Client: The target is urease from Sphingomonadales: MILTALLLMQASAQAAQPQVDCENAMTQMDMNICAGREYQAADRELNAVWKKASQRAKSVDKDVGDGTQHRELLAAQRAWLTFRDAQCSFEANQYRGGSIMPLIRSTCLTALTEARTKQLREYLEFPG

The starting nanobody, numbered sequentially along its chain, is: ELQLVESGGGLVQAGGSLTVSCAASGFTLSDYFVGWSRQAPGKERELVAMILDEDRIDYADTVEGRFTISRDNAKNTLYLQMNSLKPEDTAMYYCVAFKLYKTEDGHSKEQYWGQGTQVTVSG

In silico complex, binder last:
């Protein structure tokens, strides 16, 4: 199974994004770039919280000796990821052909990722 | 109640012109990104024209030079002037308004679509 940050670090055909001041984004292209950066930050935060949640679930299972918590949490995370990507493609495709599509997609991804991170933090806040 | 109502559709011959309009009620269009999409029979919805920040306008390649989007803030109404119409412009035309914002709970989108107005180009 390949869940490493190294796969997430593979560069797209664009090795670097243009320098953009996101406090003063003026063009649609700049707004799209900045929304993408916001999503990347939300995704990084999700991955950090996911590591903690996954580790806790494994620890609980070890203490029980025949627990299923990690398996169930992982299944939920995989289903959520599939949903996130499909939902945000659906929302973006309502603007098919327009330069605003990447902005819509990135904003959707950010919102769903932030909501999931909150759910995982709530899991971490309840002692086992 | 917040709503967008399109009007002005109809049957027109190829090469002709038509203007469709979209009246907003319950909110102020100038606070939103606004635009027109269309959906032809058997096809997916596609964006036709959109007014972005500072009245920057984005047109689909297939309509650029033929269609003009405009907004009358006093009437809270969005327009699409369609010239040199072709049979492939036949579609249901929808008005859309949206804005993006951030709350304490995270990022969000507020989005409204109208019911659509039919444009049919014959010949």
């Amino acid at each position: 199974m390949i869940l490493t940050a190294l796969l997430l670090m593979q560069a797209s055909a664009q090795a670097a994004q243009p320098q953009v001041d996101c406090e003063n984004a003026m063009t649609q292209m700049d707004m799209n770039i900045c929304a993408g950066r916001e999503y990347q930050a939300a995704d990084r935060e999700l991955n950090a919280v996911w590591k903690k949640a996954s580790q806790r679930a494994k620890s609980v299972d070890k203490d029980v000796g025949d627990g299923t918590q990690h398996r169930e949490l992982l299944a939920a995370q995989r289903a959520w990821l599939t949903f996130r990507d499909a939902q945000c493609s659906f929302e973006a495709n309502q603007y098919r052909g327009g330069s605003i599509m990447p902005l819509i997609r990135s904003t959707c991804l950010t919102a769903l990722t932030e909501a999931r991170t909150k759910q995982l933090r709530e899991y971490l806040e309840f002692p086992g | 109640e917040l709503q967008l109502v399109e009007s002005g559709g109809g049957l027109v011959q190829a090469g002709g012109s038509l203007t469709v309009s979209c009246a907003a009620s319950g909110f102020t269009l100038s606070d939103y990104f606004v635009g027109w999409s269309r959906q032809a029979p058997g096809k997916e919805r596609e964006l036709v024209a959109m007014i972005l920040d500072e009245d920057r306008i984005d047109y689909a390649d297939t309509v650029e030079g033929r269609f003009t989007i405009s907004r009358d803030n006093a009437k809270n109404t969005l327009y699409l002037q369609m010239n040199s119409l072709k049979p492939e412009d036949t579609a249901m035309y929808y008005c859309v308004a949206f804005k993006l914002y951030k709350t304490e709970d995270g990022h969000s989108k507020e989005q409204y679509w109208g019911q659509g107005t039919q444009v049919t180009v014959s010949g």

Consultant: All structures and binding outcomes here are computed predictions, with no experiments behind them.

Client: Hypothetically, would the nanobody swaps R56L, D105G and K109L make binding worse or better?

Consultant: Predicted binding is worse. R56 in CDR2 hydrogen-bonds to the target's M26 backbone, and K109 in CDR3 forms a salt bridge with target E91. Leucine side chains can do neither. D105 only grazes the target. The candidate has no reliable placement, so the responsible swap is unclear.

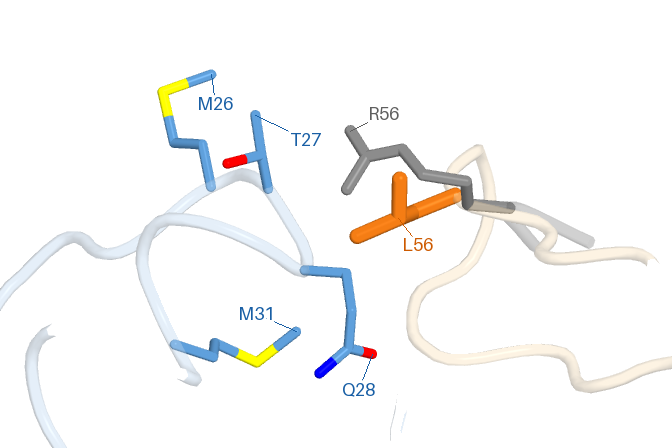
R56L near target M26, T27, Q28 and M31, with the old side chain gray, the new orange and target residues blue. Throughout, dashed lines are the polar contacts of just the one model drawn; only those that persist from model to model count as bonds in the text.

Client: Is binding preserved with K102S and G106K?

Consultant: No, it is predicted to drop sharply. Serine cannot keep K102's salt bridge to target E38, and lysine replaces a flexible glycine near target E114. Either could matter, but the modelled complex is uncertain.

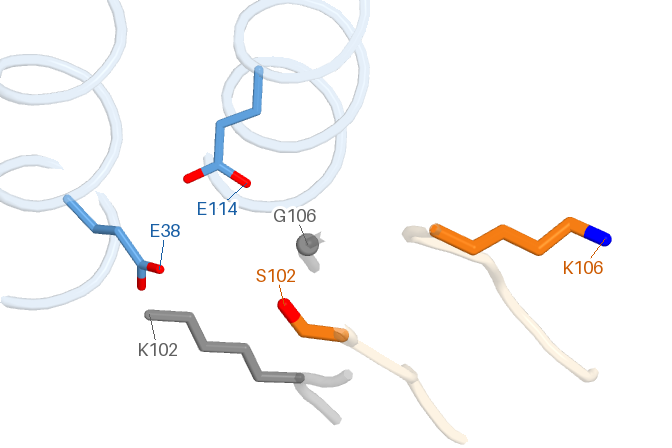
K102S and G106K near target E38 and E114.

Client: Do D58N, K109H and Q111I improve or worsen binding?

Consultant: They greatly worsen predicted binding, leaving no dependable pose. D58 hydrogen-bonds to target S99, K109 pairs with target E91, and Q111 hydrogen-bonds to target Q94 and Y95. Disturbing these polar links together is probably costly.

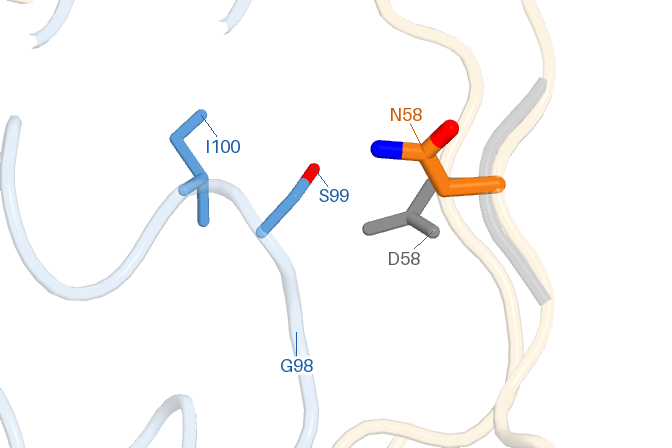
D58N, overlaid on the earlier pose, near target G98, S99 and I100.

Client: What happens if we go with L52I and L100N?

Consultant: Expected binding gets much weaker. L52 rests against target Q28 and I100, and L100 against target L103. Isoleucine branches closer to the backbone and asparagine is polar, so either might spoil that packing, though the new contacts are unresolved.

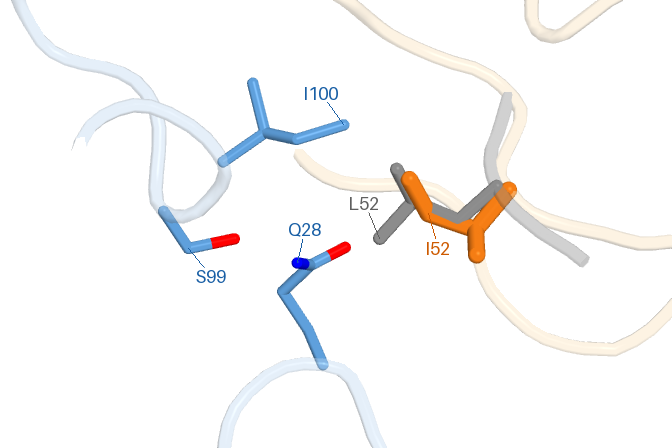
L52I, overlaid on the earlier pose, near target Q28, S99 and I100.

Client: Is H107T a gain or a loss, in your view?

Consultant: A predicted loss. H107 in CDR3 lies along target helix residues T110, A111 and E114, hydrogen-bonding to both E114 and E38. Threonine may be too short to span those glutamates, but there is no trustworthy pose to check.

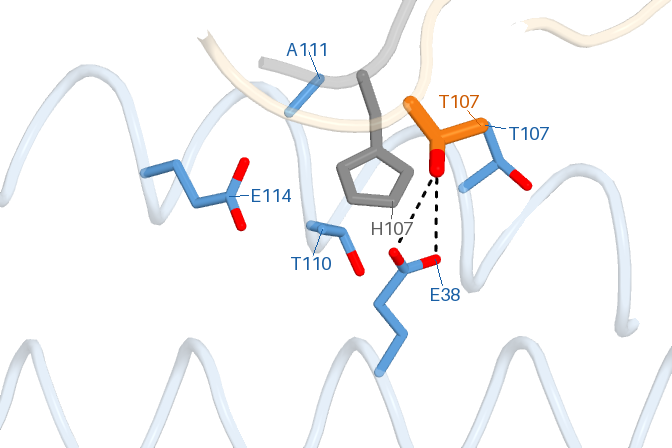
H107T near target E38, T107, T110, A111 and E114.

Client: Would L52F alone make binding worse or better?

Consultant: Worse, by prediction. A rigid ring may fit poorly where leucine meets target Q28 and I100, although this candidate's placement is uncertain.

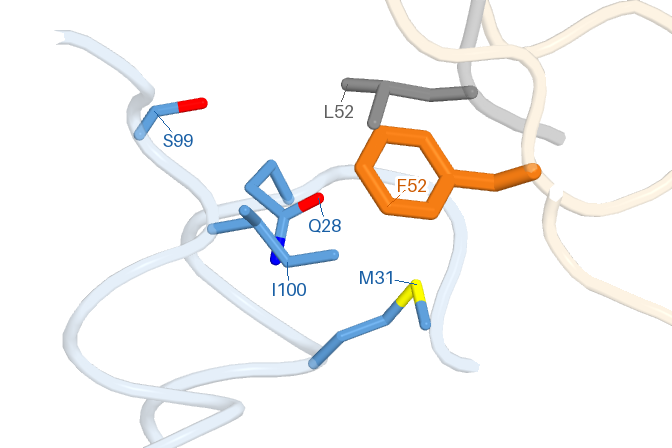
L52F near target Q28, M31, S99 and I100.

Client: Does binding survive M50D and G106H?

Consultant: It is predicted to fall steeply, with no convincing pose. M50 covers target Y95 and I100, where burying a charged aspartate would probably be expensive. Losing glycine at 106 may contribute. The starting design remains the current lead.

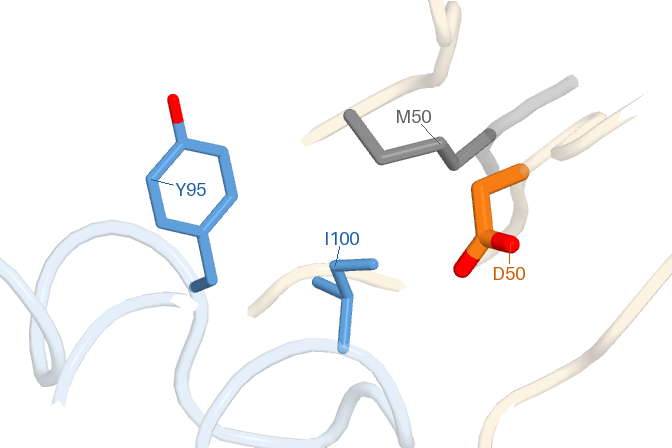
M50D near target Y95 and I100.

Client: Can you tell me whether F98V improves or worsens binding?

Consultant: It greatly improves predicted binding and becomes the current lead. F98 in CDR3 touches target Y95, I100 and I104, whereas valine keeps only Y95. However, binder L100 now reaches target I104, and binder Q111 settles against Y95. The smaller side chain may let its neighbours fit better.

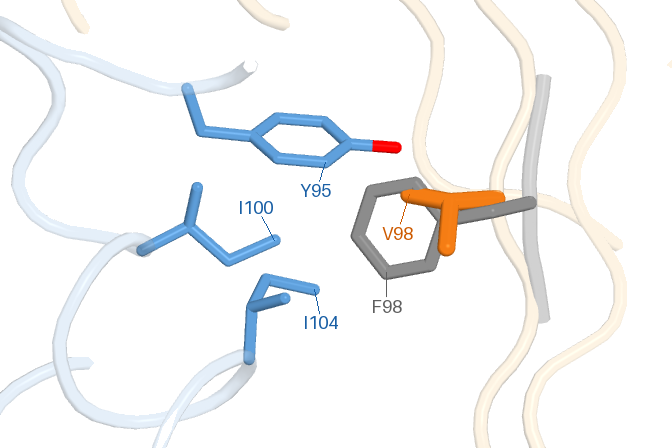
F98V near target Y95, I100 and I104.

Client: What happens with R56N, K99R and S108G?

Consultant: Modelled binding improves, and all three carry into the current lead. N56 keeps the hydrogen bond to the target's M26 backbone but loses contact with T27. Binder position 99 has no steady contact either way, and 108 still only brushes target T107. These contacts don't explain the gain.

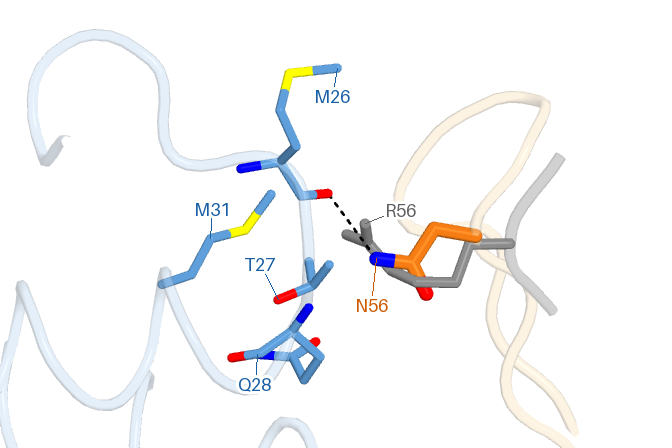
R56N near target M26, T27, Q28 and M31.

Client: Are L52N and N56R together a gain or a loss?

Consultant: A predicted gain, making this candidate the current lead. Position 52 leaves target Q28 and I100 to hydrogen-bond with the M26 backbone and touch M31. The restored R56 lies against target M26 and T27. Binder E54 gains contact with target M26 and M31, and binder F33 with target L103, although D58 loses its bond to the target's S99 backbone and Q111 its packing against Y95. CDR2 seems better seated on the target loop, but neither swap is isolated.

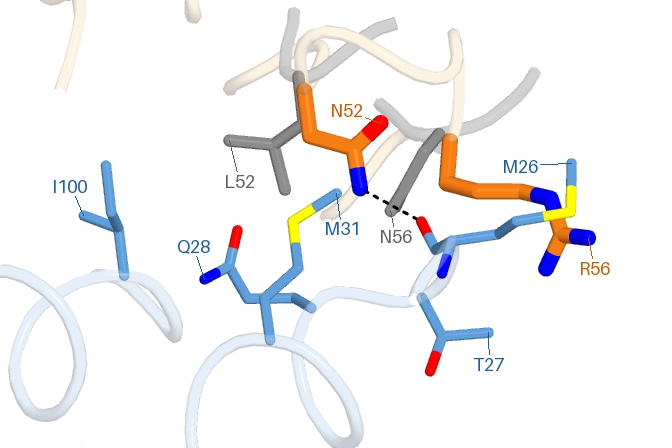
L52N and N56R near target M26, T27, Q28, M31 and I100.

Client: Would F33W, L100I and H107S make binding worse or better?

Consultant: Far worse, in the prediction. W33 in CDR1 gains a hydrogen bond to target Q28 but loses M31 and L103. Isoleucine at 100 loses target L103 and I104, S107 packs less of the helix, and binder M50 leaves target Y95. Reduced hydrophobic contact is a plausible cause.

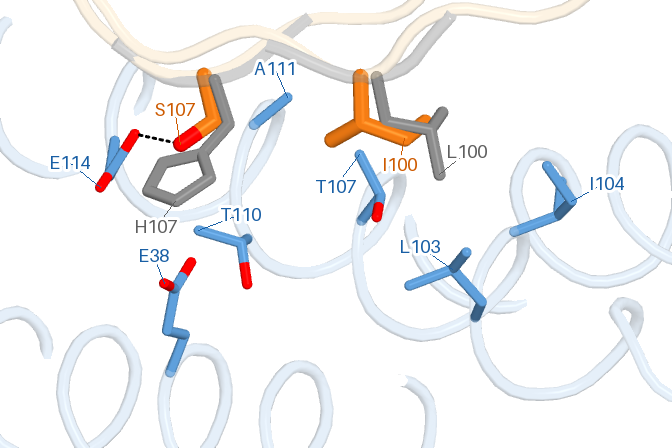
H107S and L100I near target E38, L103, I104, T107, T110, A111 and E114.

Client: Is binding preserved with L100Y?

Consultant: No, predicted binding is greatly reduced. Tyrosine touches target L103, I104 and T107 just as leucine does. Binder K109 loses target I104, while H107 and Q111 gain contacts. That hardly explains so large a drop, though the ring may be too bulky.

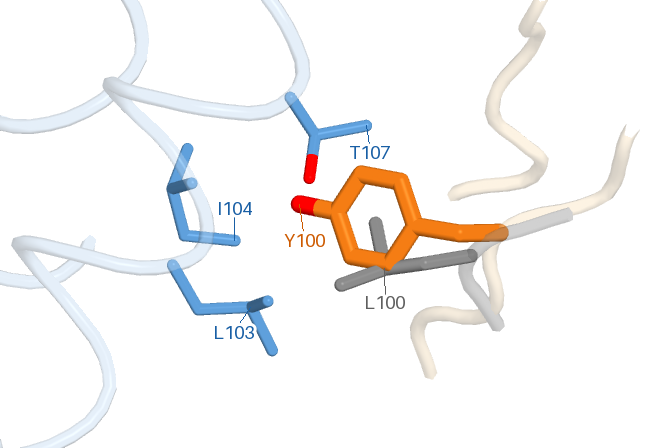
L100Y near target L103, I104 and T107.

Client: Do N52F, R56S and H107S improve or worsen binding?

Consultant: They worsen predicted binding. F52 trades the target's M26 backbone bond for contact with Q28 and I100, S56 loses target M26 and T27, and S107 loses target T110. Binder F33 also leaves target I100 and L103. A looser hold on the M26 loop may be part of the cost.

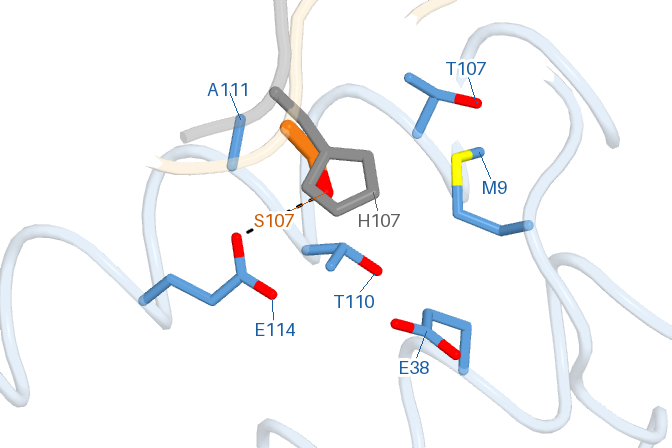
H107S near target M9, E38, T107, T110, A111 and E114.

Client: What happens if we put H107T into the current lead?

Consultant: Predicted binding is roughly unchanged, and the current lead keeps histidine. Threonine retains contact with target T110 and A111 and the hydrogen bonds to E114. Binder K102 gains a salt bridge to E114, while L100 loses target I104. Histidine has no bond to target E38 in this background, which may be why the swap costs less than before.

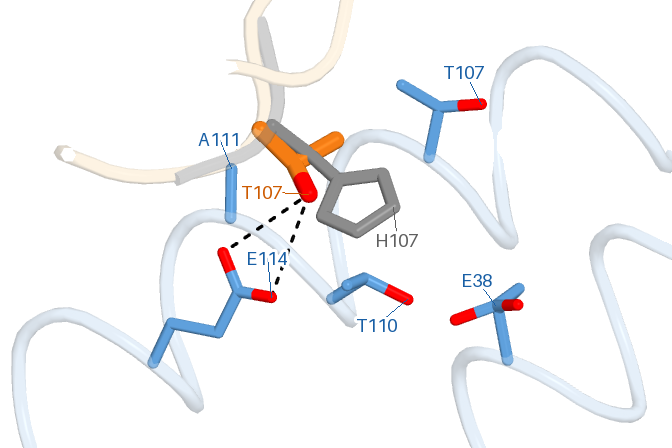
H107T near target E38, T107, T110, A111 and E114.

Client: Are F33M, G106E and G108T a gain or a loss?

Consultant: A large predicted loss. M33 keeps target I100 and L103 but loses M31, and neither glycine replacement makes steady contact. Despite gains elsewhere, binder N52 loses its bond to target M26, and binder M50 leaves target Y95. Both the missing ring and a stiffer CDR3 could contribute.

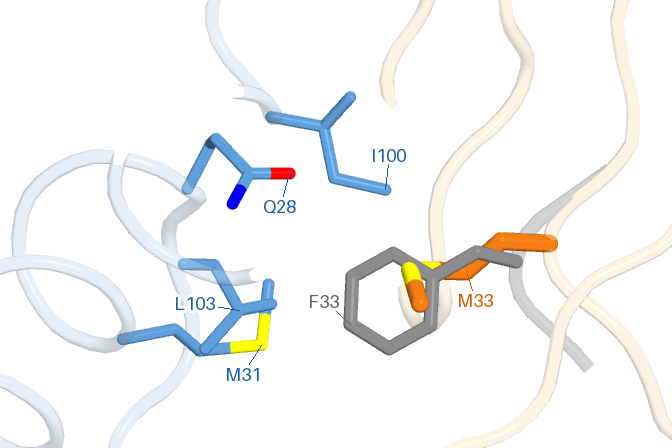
F33M near target Q28, M31, I100 and L103.

Client: Would F33Y and R56A make binding worse or better?

Consultant: Worse, as modelled. Y33 keeps phenylalanine's contacts with target M31, I100 and L103, and D58 regains its bond to the target's S99 backbone. Alanine, however, gives up arginine's packing against target M26 and T27. That may be the cost, though tyrosine's hydroxyl cannot be ruled out.

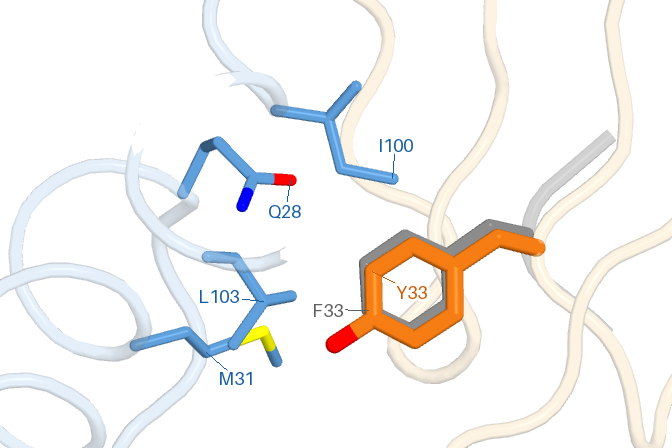
F33Y near target Q28, M31, I100 and L103.

Client: Which candidate ranks highest overall?

Consultant: The one carrying L52N, F98V, K99R and S108G. It has a confidently modelled interface and far better predicted binding than the start: ELQLVESGGGLVQAGGSLTVSCAASGFTLSDYFVGWSRQAPGKERELVAMINDEDRIDYADTVEGRFTISRDNAKNTLYLQMNSLKPEDTAMYYCVAVRLYKTEDGHGKEQYWGQGTQVTVSG

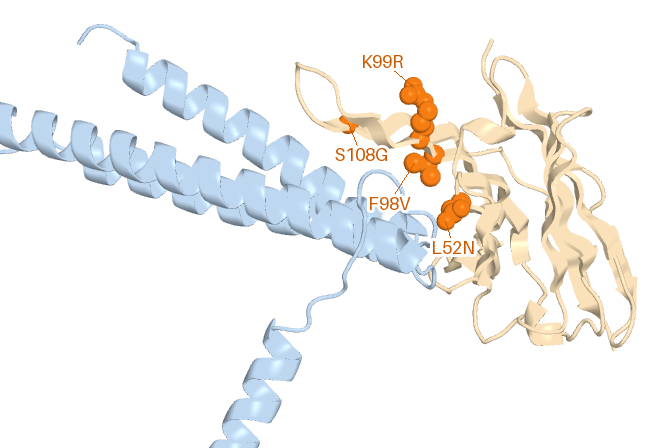
The whole complex, with the target pale blue, the binder pale orange and side chains differing from the start as orange spheres.

Client: So what does this target want from a binder?

Consultant: The predictions favor well-fitted hydrophobic side chains over target M31, Y95, I100, L103 and I104. On the binder, that means phenylalanine at 33, methionine at 50, a small valine at 98 and leucine at 100, with framework L47 and W113 also against Y95.

Around that patch, they favor N52 and R56 on the target's M26 loop, D58 and Q111 as hydrogen-bond partners, and lysines at 102 and 109 facing target E38 and E91. Binder position 107 holds target E114 and, in the top candidate, accepts histidine or threonine.

They disfavor phenylalanine at 52 or 98 and tyrosine at 100, each shown by a single swap. Putting a charge at 50, shrinking 56 to alanine or serine, or removing the salt bridges also looks unfavorable, though that evidence comes only from combined swaps.